Biochemist: The target is a Knr4/Smi1-like domain-containing protein from Pseudomonadota: MKTYTLADVAQLINKYPDVIDFGTAEDAPDDILIEKAERTLGLQFTSSYKSFLKNYGGGEIGCEEIFSIYGVDFETVYGGDIVYNRLTEMKNGLAKSQQLVVSRTDFGETFYFDYSQFQDGECPLYFEVISGDPLYYASNFYEFLCKRIKDHAGEDS

The starting design is a 71-residue minibinder: GDMERLRELHAKAKEGTLTDYEEAEFLRLFRLNAKEVLKELFGVKEEDAEEIAKSLSYFKIIKIIRELMKQ

How does it sit on the target?

Structural biologist: It has no reliable placement. All structures here are computer-generated, and the effects on binding are predicted from them, not measured.

Biochemist: In the model, do the binder substitutions Leu27Gln in helix 2 and Phe59Asp in helix 4 tighten or loosen the complex?

Structural biologist: They loosen the modelled complex. Both replace hydrophobic side chains with polar ones, but neither design docks convincingly, so contacts can't explain it.

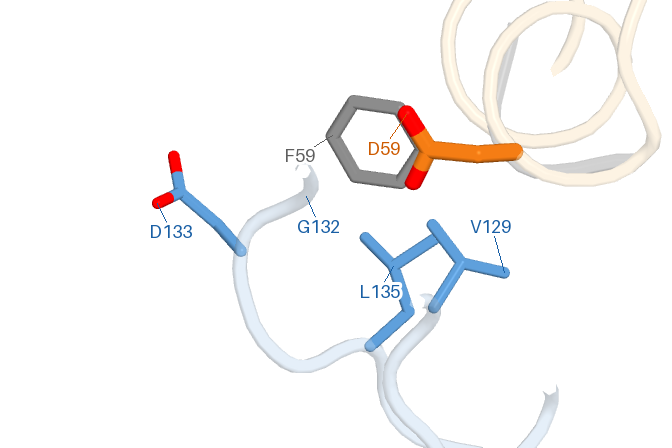
Phe59Asp near target Val129, Asp133 and Leu135, with the old binder laid onto the new pose, the old side chain gray, the new orange and target residues blue. These views use one predicted model apiece and draw its polar contacts as dashes; the description keeps to bonds found in a majority of the models.

Biochemist: Relative to the start, is the helix 2 mutant with Asp20Phe and Glu23Lys tighter or looser?

Structural biologist: Looser, by prediction. Its placement is still uncertain, and the start remains the parent sequence.

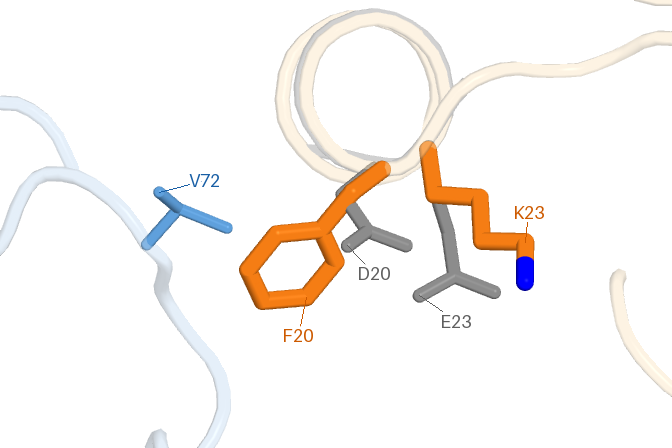
Asp20Phe and Glu23Lys with target Val72, the old binder superimposed on the new pose.

Biochemist: Would you expect Ala24Thr with Arg31His, also in helix 2, to loosen the hold?

Structural biologist: No, the predicted hold tightens, and this becomes the parent sequence. A definite pose appears, with Thr24 against target Gly71 and Val77 and hydrogen-bonded to the Val72 backbone. His31 has no consistent partner, which points to threonine, though neither substitution is tested alone.

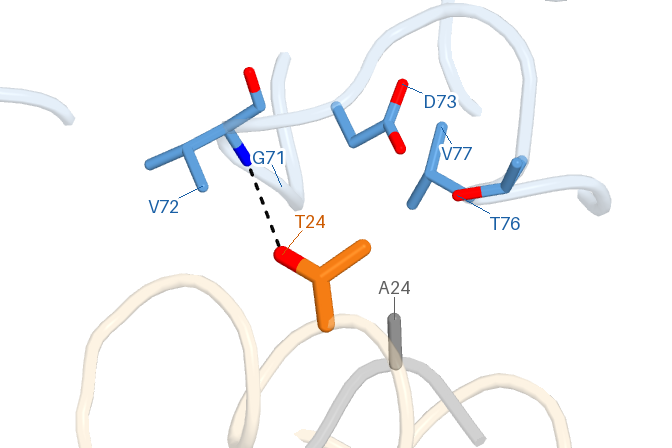
Ala24Thr with target Gly71, Val72 and Val77.

Biochemist: Sort Tyr58Ala, in helix 4: stronger binder, weaker binder or no change?

Structural biologist: Tyr58 lies against target Tyr70, Val77, Tyr78 and Gly79, hydrogen-bonds to the Val77 backbone, and bonds to Glu65 through its own backbone. The prediction is a far stronger binder, which becomes the parent sequence. Alanine keeps the Glu65 bond and the Tyr70 and Gly79 contacts, while binder Leu27 now reaches target Val77, and binder His31 and Leu32 reach Tyr78. Removing the ring probably lets helix 2 settle closer.

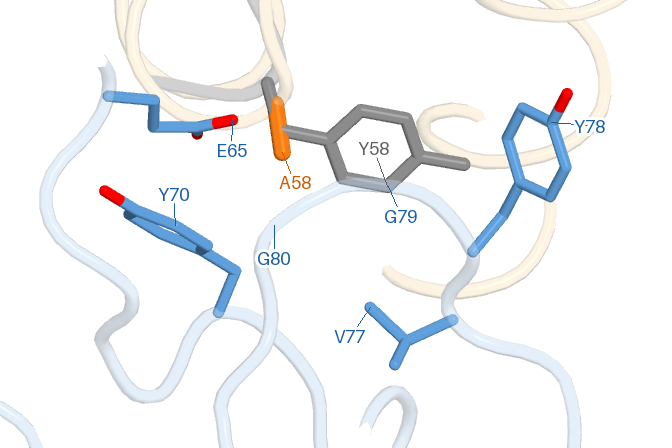
Tyr58Ala with target Glu65, Tyr70, Val77 and Tyr78.

Biochemist: Do Phe59Thr and Lys63Arg together tighten or loosen the complex?

Structural biologist: Phe59 nestles among target Asp21, Phe22, Gly23, Gly58, Gly59, Glu60 and Tyr70, and Lys63 forms a salt bridge with Asp21. The computed complex loosens. Arginine keeps the bridge, whereas threonine trades most of the packing for hydrogen bonds to target Gly59, Glu65 and Tyr70. Losing the ring is the likelier cause, but the pairing leaves that open.

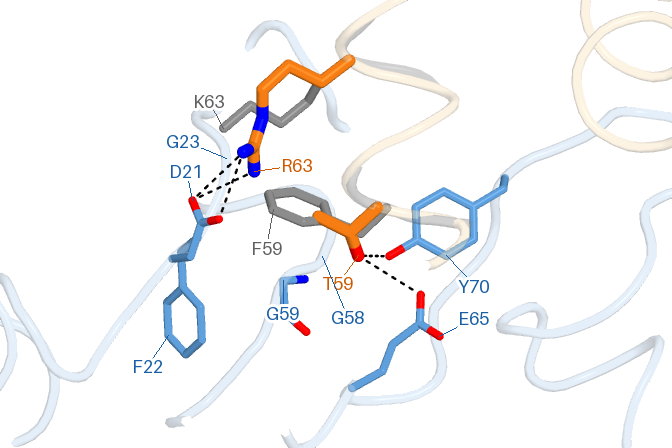
Phe59Thr and Lys63Arg with target Asp21, Gly59, Glu65 and Tyr70.

Biochemist: Is the Arg28Met mutant tighter or looser than the parent sequence?

Structural biologist: Arg28, in helix 2, rests on target Thr76 and Tyr78 and hydrogen-bonds to the Thr76 backbone. The mutant is predicted to be far looser. Methionine only touches Thr76, and binder Thr24 shifts its hydrogen bond from target Val72 to Tyr70. Arginine's reach and hydrogen bonding may keep the helix aligned.

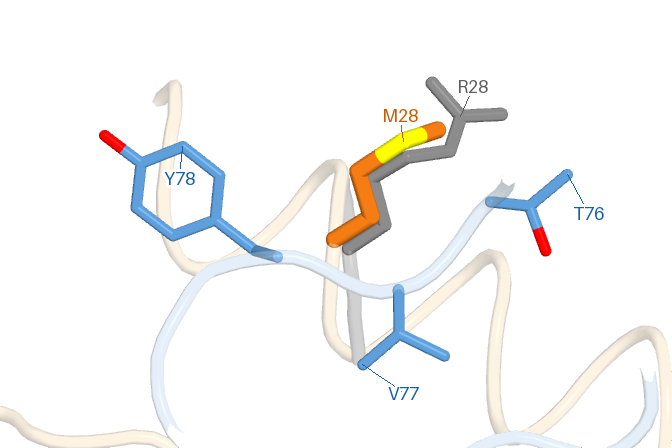
Arg28Met with target Thr76, Val77 and Tyr78.

Biochemist: Would you expect Ala58Phe to loosen the hold?

Structural biologist: Ala58 sits against target Tyr70 and Gly79, and yes, the modelled hold loosens greatly. Phenylalanine adds target Val77 and Tyr78, much as tyrosine does, while binder Leu27 loses Val77. A ring here seems to act as a wedge, despite touching more.

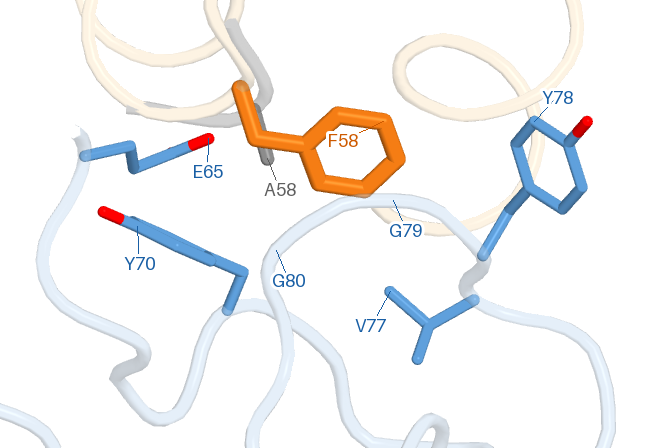
Ala58Phe with target Tyr70, Val77, Tyr78 and Gly79.

Biochemist: Where does Asp20Tyr belong: stronger, weaker or unchanged?

Structural biologist: Asp20 touches target Val72. Predicted binding is far weaker. Tyrosine still meets Val72, but binder Thr24 loses its hydrogen bond there and binder Tyr21 loses target Asp73. The added bulk may displace this end of helix 2.

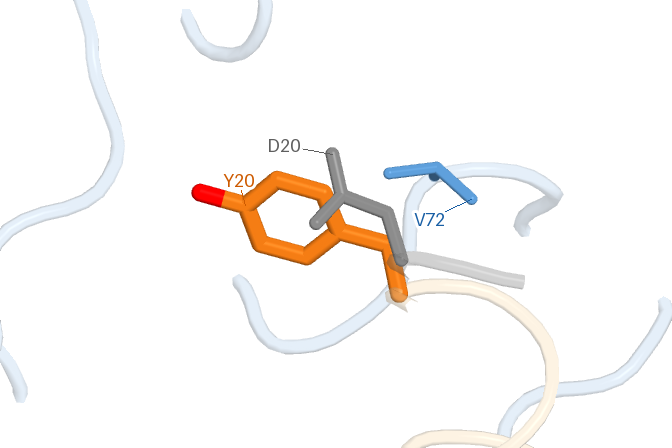
Asp20Tyr with target Val72.

Biochemist: Does Phe59Pro tighten or loosen the complex?

Structural biologist: Besides covering its glycine-rich patch, Phe59 bonds through its backbone to target Glu65. The modelled complex loosens sharply. Proline touches only target Gly59, Glu65 and Tyr70, and binder positions 58 and 59 both lose their backbone bonds to Glu65. That fits a residue with neither an aromatic ring nor an amide hydrogen.

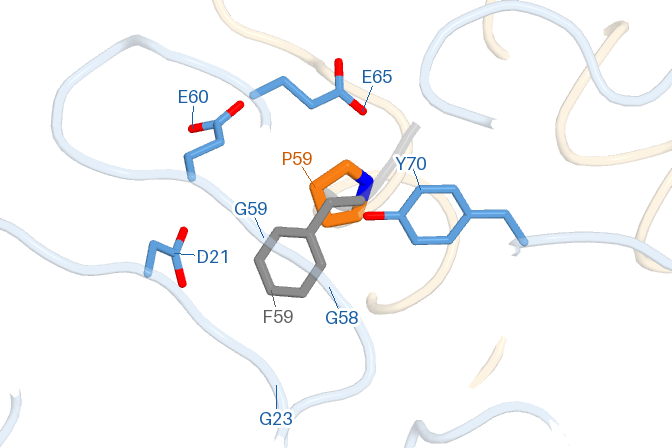
Phe59Pro with target Gly59, Glu65 and Tyr70.

Biochemist: And is Phe59Trp tighter or looser than the parent sequence?

Structural biologist: The same patch is at stake, and the answer is neither: predicted affinity is about equal. Tryptophan retains the Glu65 bond and most of the packing, hydrogen-bonds to target Asp21 and reaches Asp27. Glycines leave backbone exposed, and either flat ring apparently covers it well. The parent sequence keeps phenylalanine.

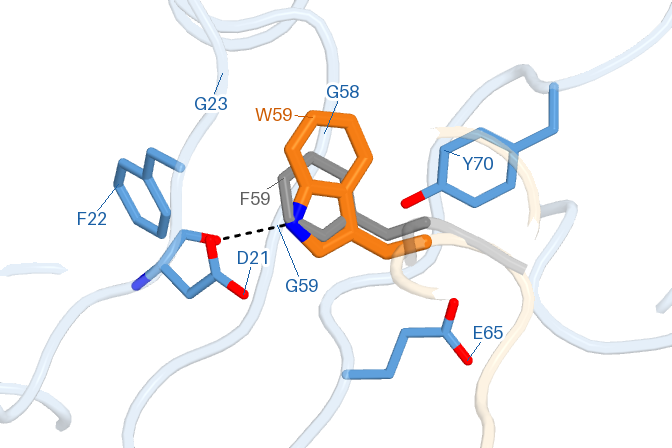
Phe59Trp with target Asp21, Phe22, Gly23, Gly58 and Gly59.

Biochemist: Would Arg28Tyr with Leu32Phe loosen the hold?

Structural biologist: Both original residues contact target Tyr78, and Arg28 also bonds to Thr76. Yes, the predicted hold is much looser. Tyr28 touches Thr76 without that bond, and Phe32 finds no lasting contact. A new hydrogen bond from binder His31 to Tyr78 apparently can't compensate, and either substitution could be responsible.

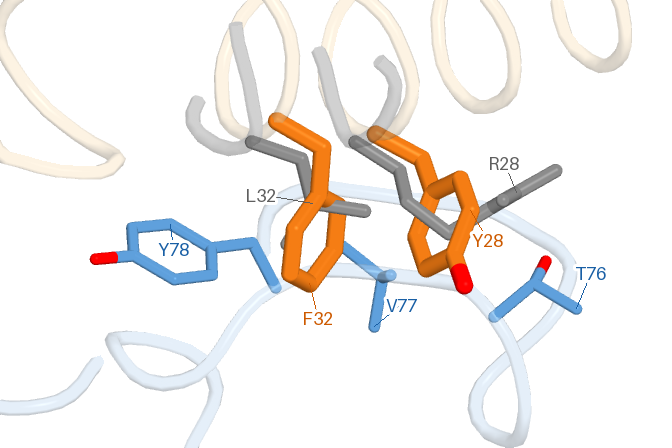
Arg28Tyr and Leu32Phe with target Thr76, Val77 and Tyr78.

Biochemist: How would you class His31Met: stronger, weaker or unchanged?

Structural biologist: His31 leans on target Tyr78. The mutant is computed to be weaker. Methionine still touches Tyr78, though binder Leu27 loses target Val77. Histidine's compact ring may suit the tyrosine better, but the contacts don't settle it.

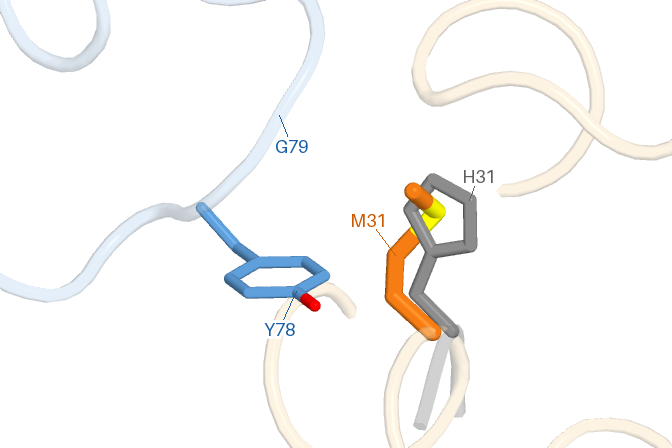
His31Met with target Tyr78 and Gly79.

Biochemist: Does Ile62Phe, in helix 4, tighten or loosen the complex?

Structural biologist: Ile62 contacts target Tyr70. The modelled complex is about as tight as before, so isoleucine stays. Phenylalanine keeps Tyr70 and reaches target Asp27, while binder Phe59 loses target Glu60. There seems to be room for a ring, with little to gain.

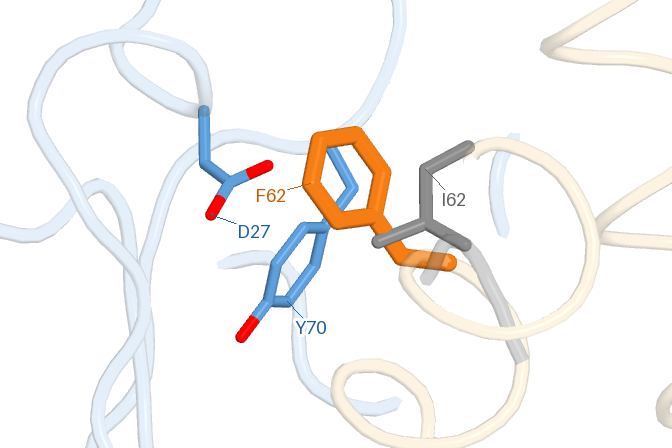
Ile62Phe with target Asp27 and Tyr70.

Biochemist: Against the parent sequence, is Ala58Asn tighter or looser?

Structural biologist: Alanine meets target Tyr70 and Gly79 and bonds to Glu65. Predicted affinity roughly matches, so alanine stays. Asparagine keeps those contacts and adds target Gly80 and a hydrogen bond to the Tyr78 backbone, suggesting that a modest side chain fits. Binder Leu27 loses target Val77 here too, so that loss alone is unlikely to explain the weaker mutants.

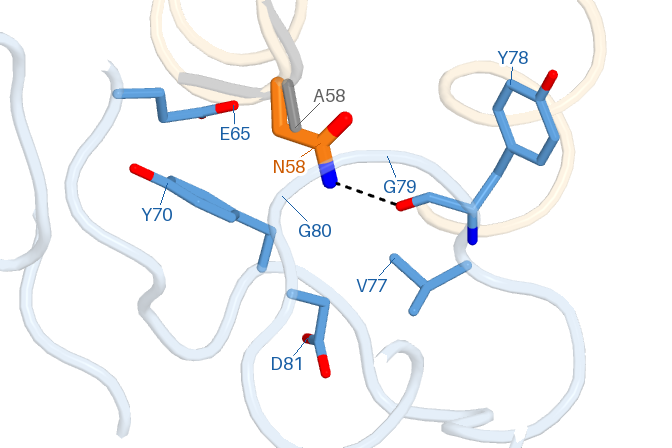
Ala58Asn with target Tyr70, Tyr78, Gly79 and Gly80.

Biochemist: Would you expect Arg28Val to loosen the hold?

Structural biologist: Arginine spans target Thr76 and Tyr78, and yes, the computed hold loosens greatly. Valine touches only target Val77, and binder Leu32 loses Tyr78. Like methionine and tyrosine, it misses the Thr76 backbone bond, a plausible common cause.

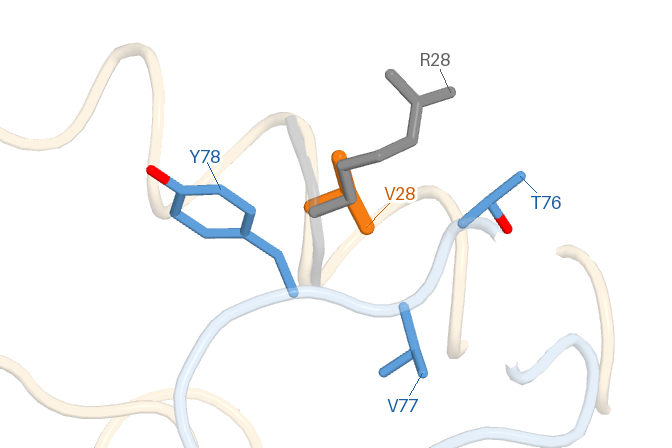
Arg28Val with target Thr76, Val77 and Tyr78.

Biochemist: Stronger, weaker or no change for Arg66Lys, in helix 4?

Structural biologist: Arg66 only grazes target Asp27 and Tyr70. Predicted binding is weaker. Lysine keeps the charge and brushes just Asp27, but such faint contacts offer no clear explanation.

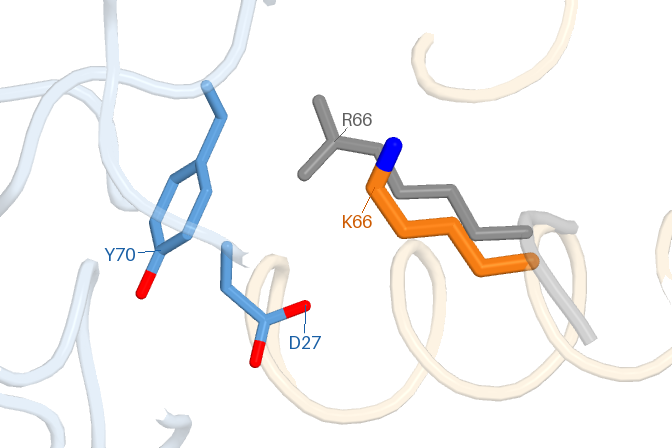
Arg66Lys with target Asp27 and Tyr70.

Biochemist: Do Asp20Leu and His31Trp tighten or loosen the complex?

Structural biologist: Asp20 meets target Val72, and His31 meets target Tyr78. The modelled complex becomes far looser. Both contacts persist and tryptophan adds target Gly79, but binder Arg28 loses its bond to target Thr76. Either substitution might nudge helix 2 out of position.

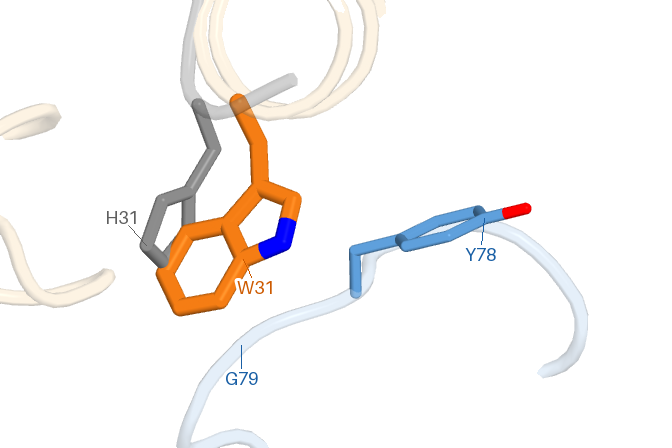
His31Trp with target Tyr78 and Gly79.

Biochemist: Is the mutant with Leu32Tyr and Ile62Val tighter or looser than the parent sequence?

Structural biologist: Leu32 rests on target Tyr78, and Ile62 on target Tyr70. The prediction is far looser. Valine keeps Tyr70, but Tyr32 has no stable partner and binder Arg28 slips off Tyr78. I suspect the ring at position 32, although no mutant isolates it.

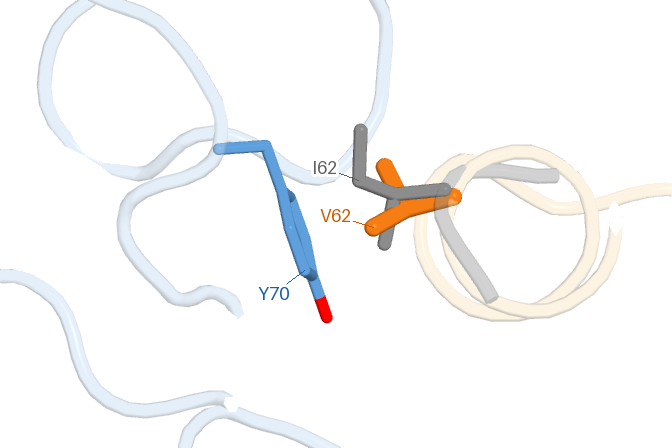
Ile62Val with target Tyr70.

Biochemist: Which design comes out best overall?

Structural biologist: The one carrying Ala24Thr, Arg31His and Tyr58Ala, which has a confidently modelled interface and is predicted to bind far better than the start: GDMERLRELHAKAKEGTLTDYEETEFLRLFHLNAKEVLKELFGVKEEDAEEIAKSLSAFKIIKIIRELMKQ

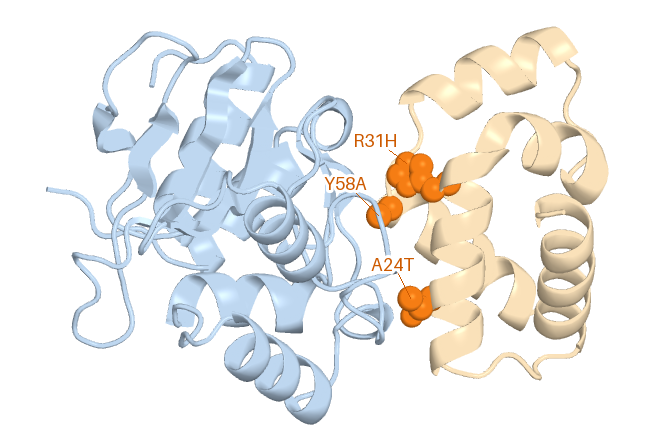
The final complex, with the target pale blue, the binder pale orange and the side chains that differ from the start as orange spheres.

Biochemist: So what does this target want from a binder?

Structural biologist: The predictions favor two helices sharing the interface. Helix 2 follows the target loop from Gly71 to Tyr78, with threonine at binder position 24 and arginine at 28 hydrogen-bonding to the loop's backbone. Binder Asp20 meets target Val72, while His31 and Leu32 rest on target Tyr78.

On helix 4, they favor a small residue at 58, alanine or asparagine, and an aromatic one at 59, phenylalanine or tryptophan, with both backbones free to bond to target Glu65. Position 62 accepts isoleucine or phenylalanine, and 66 prefers arginine to lysine. Binder Lys60, Lys63 and Lys70 form salt bridges with target Glu60, Asp21 and Glu26, respectively, though their individual worth is untested.

The predictions argue against an aromatic ring at 58, proline at 59, tyrosine at 20, methionine at 31 and replacing Arg28. Paired substitutions also cast doubt on rings at 32 and small polar residues at 59. A larger side chain can touch more of the target and still lower predicted affinity, probably by costing its neighbors their fit.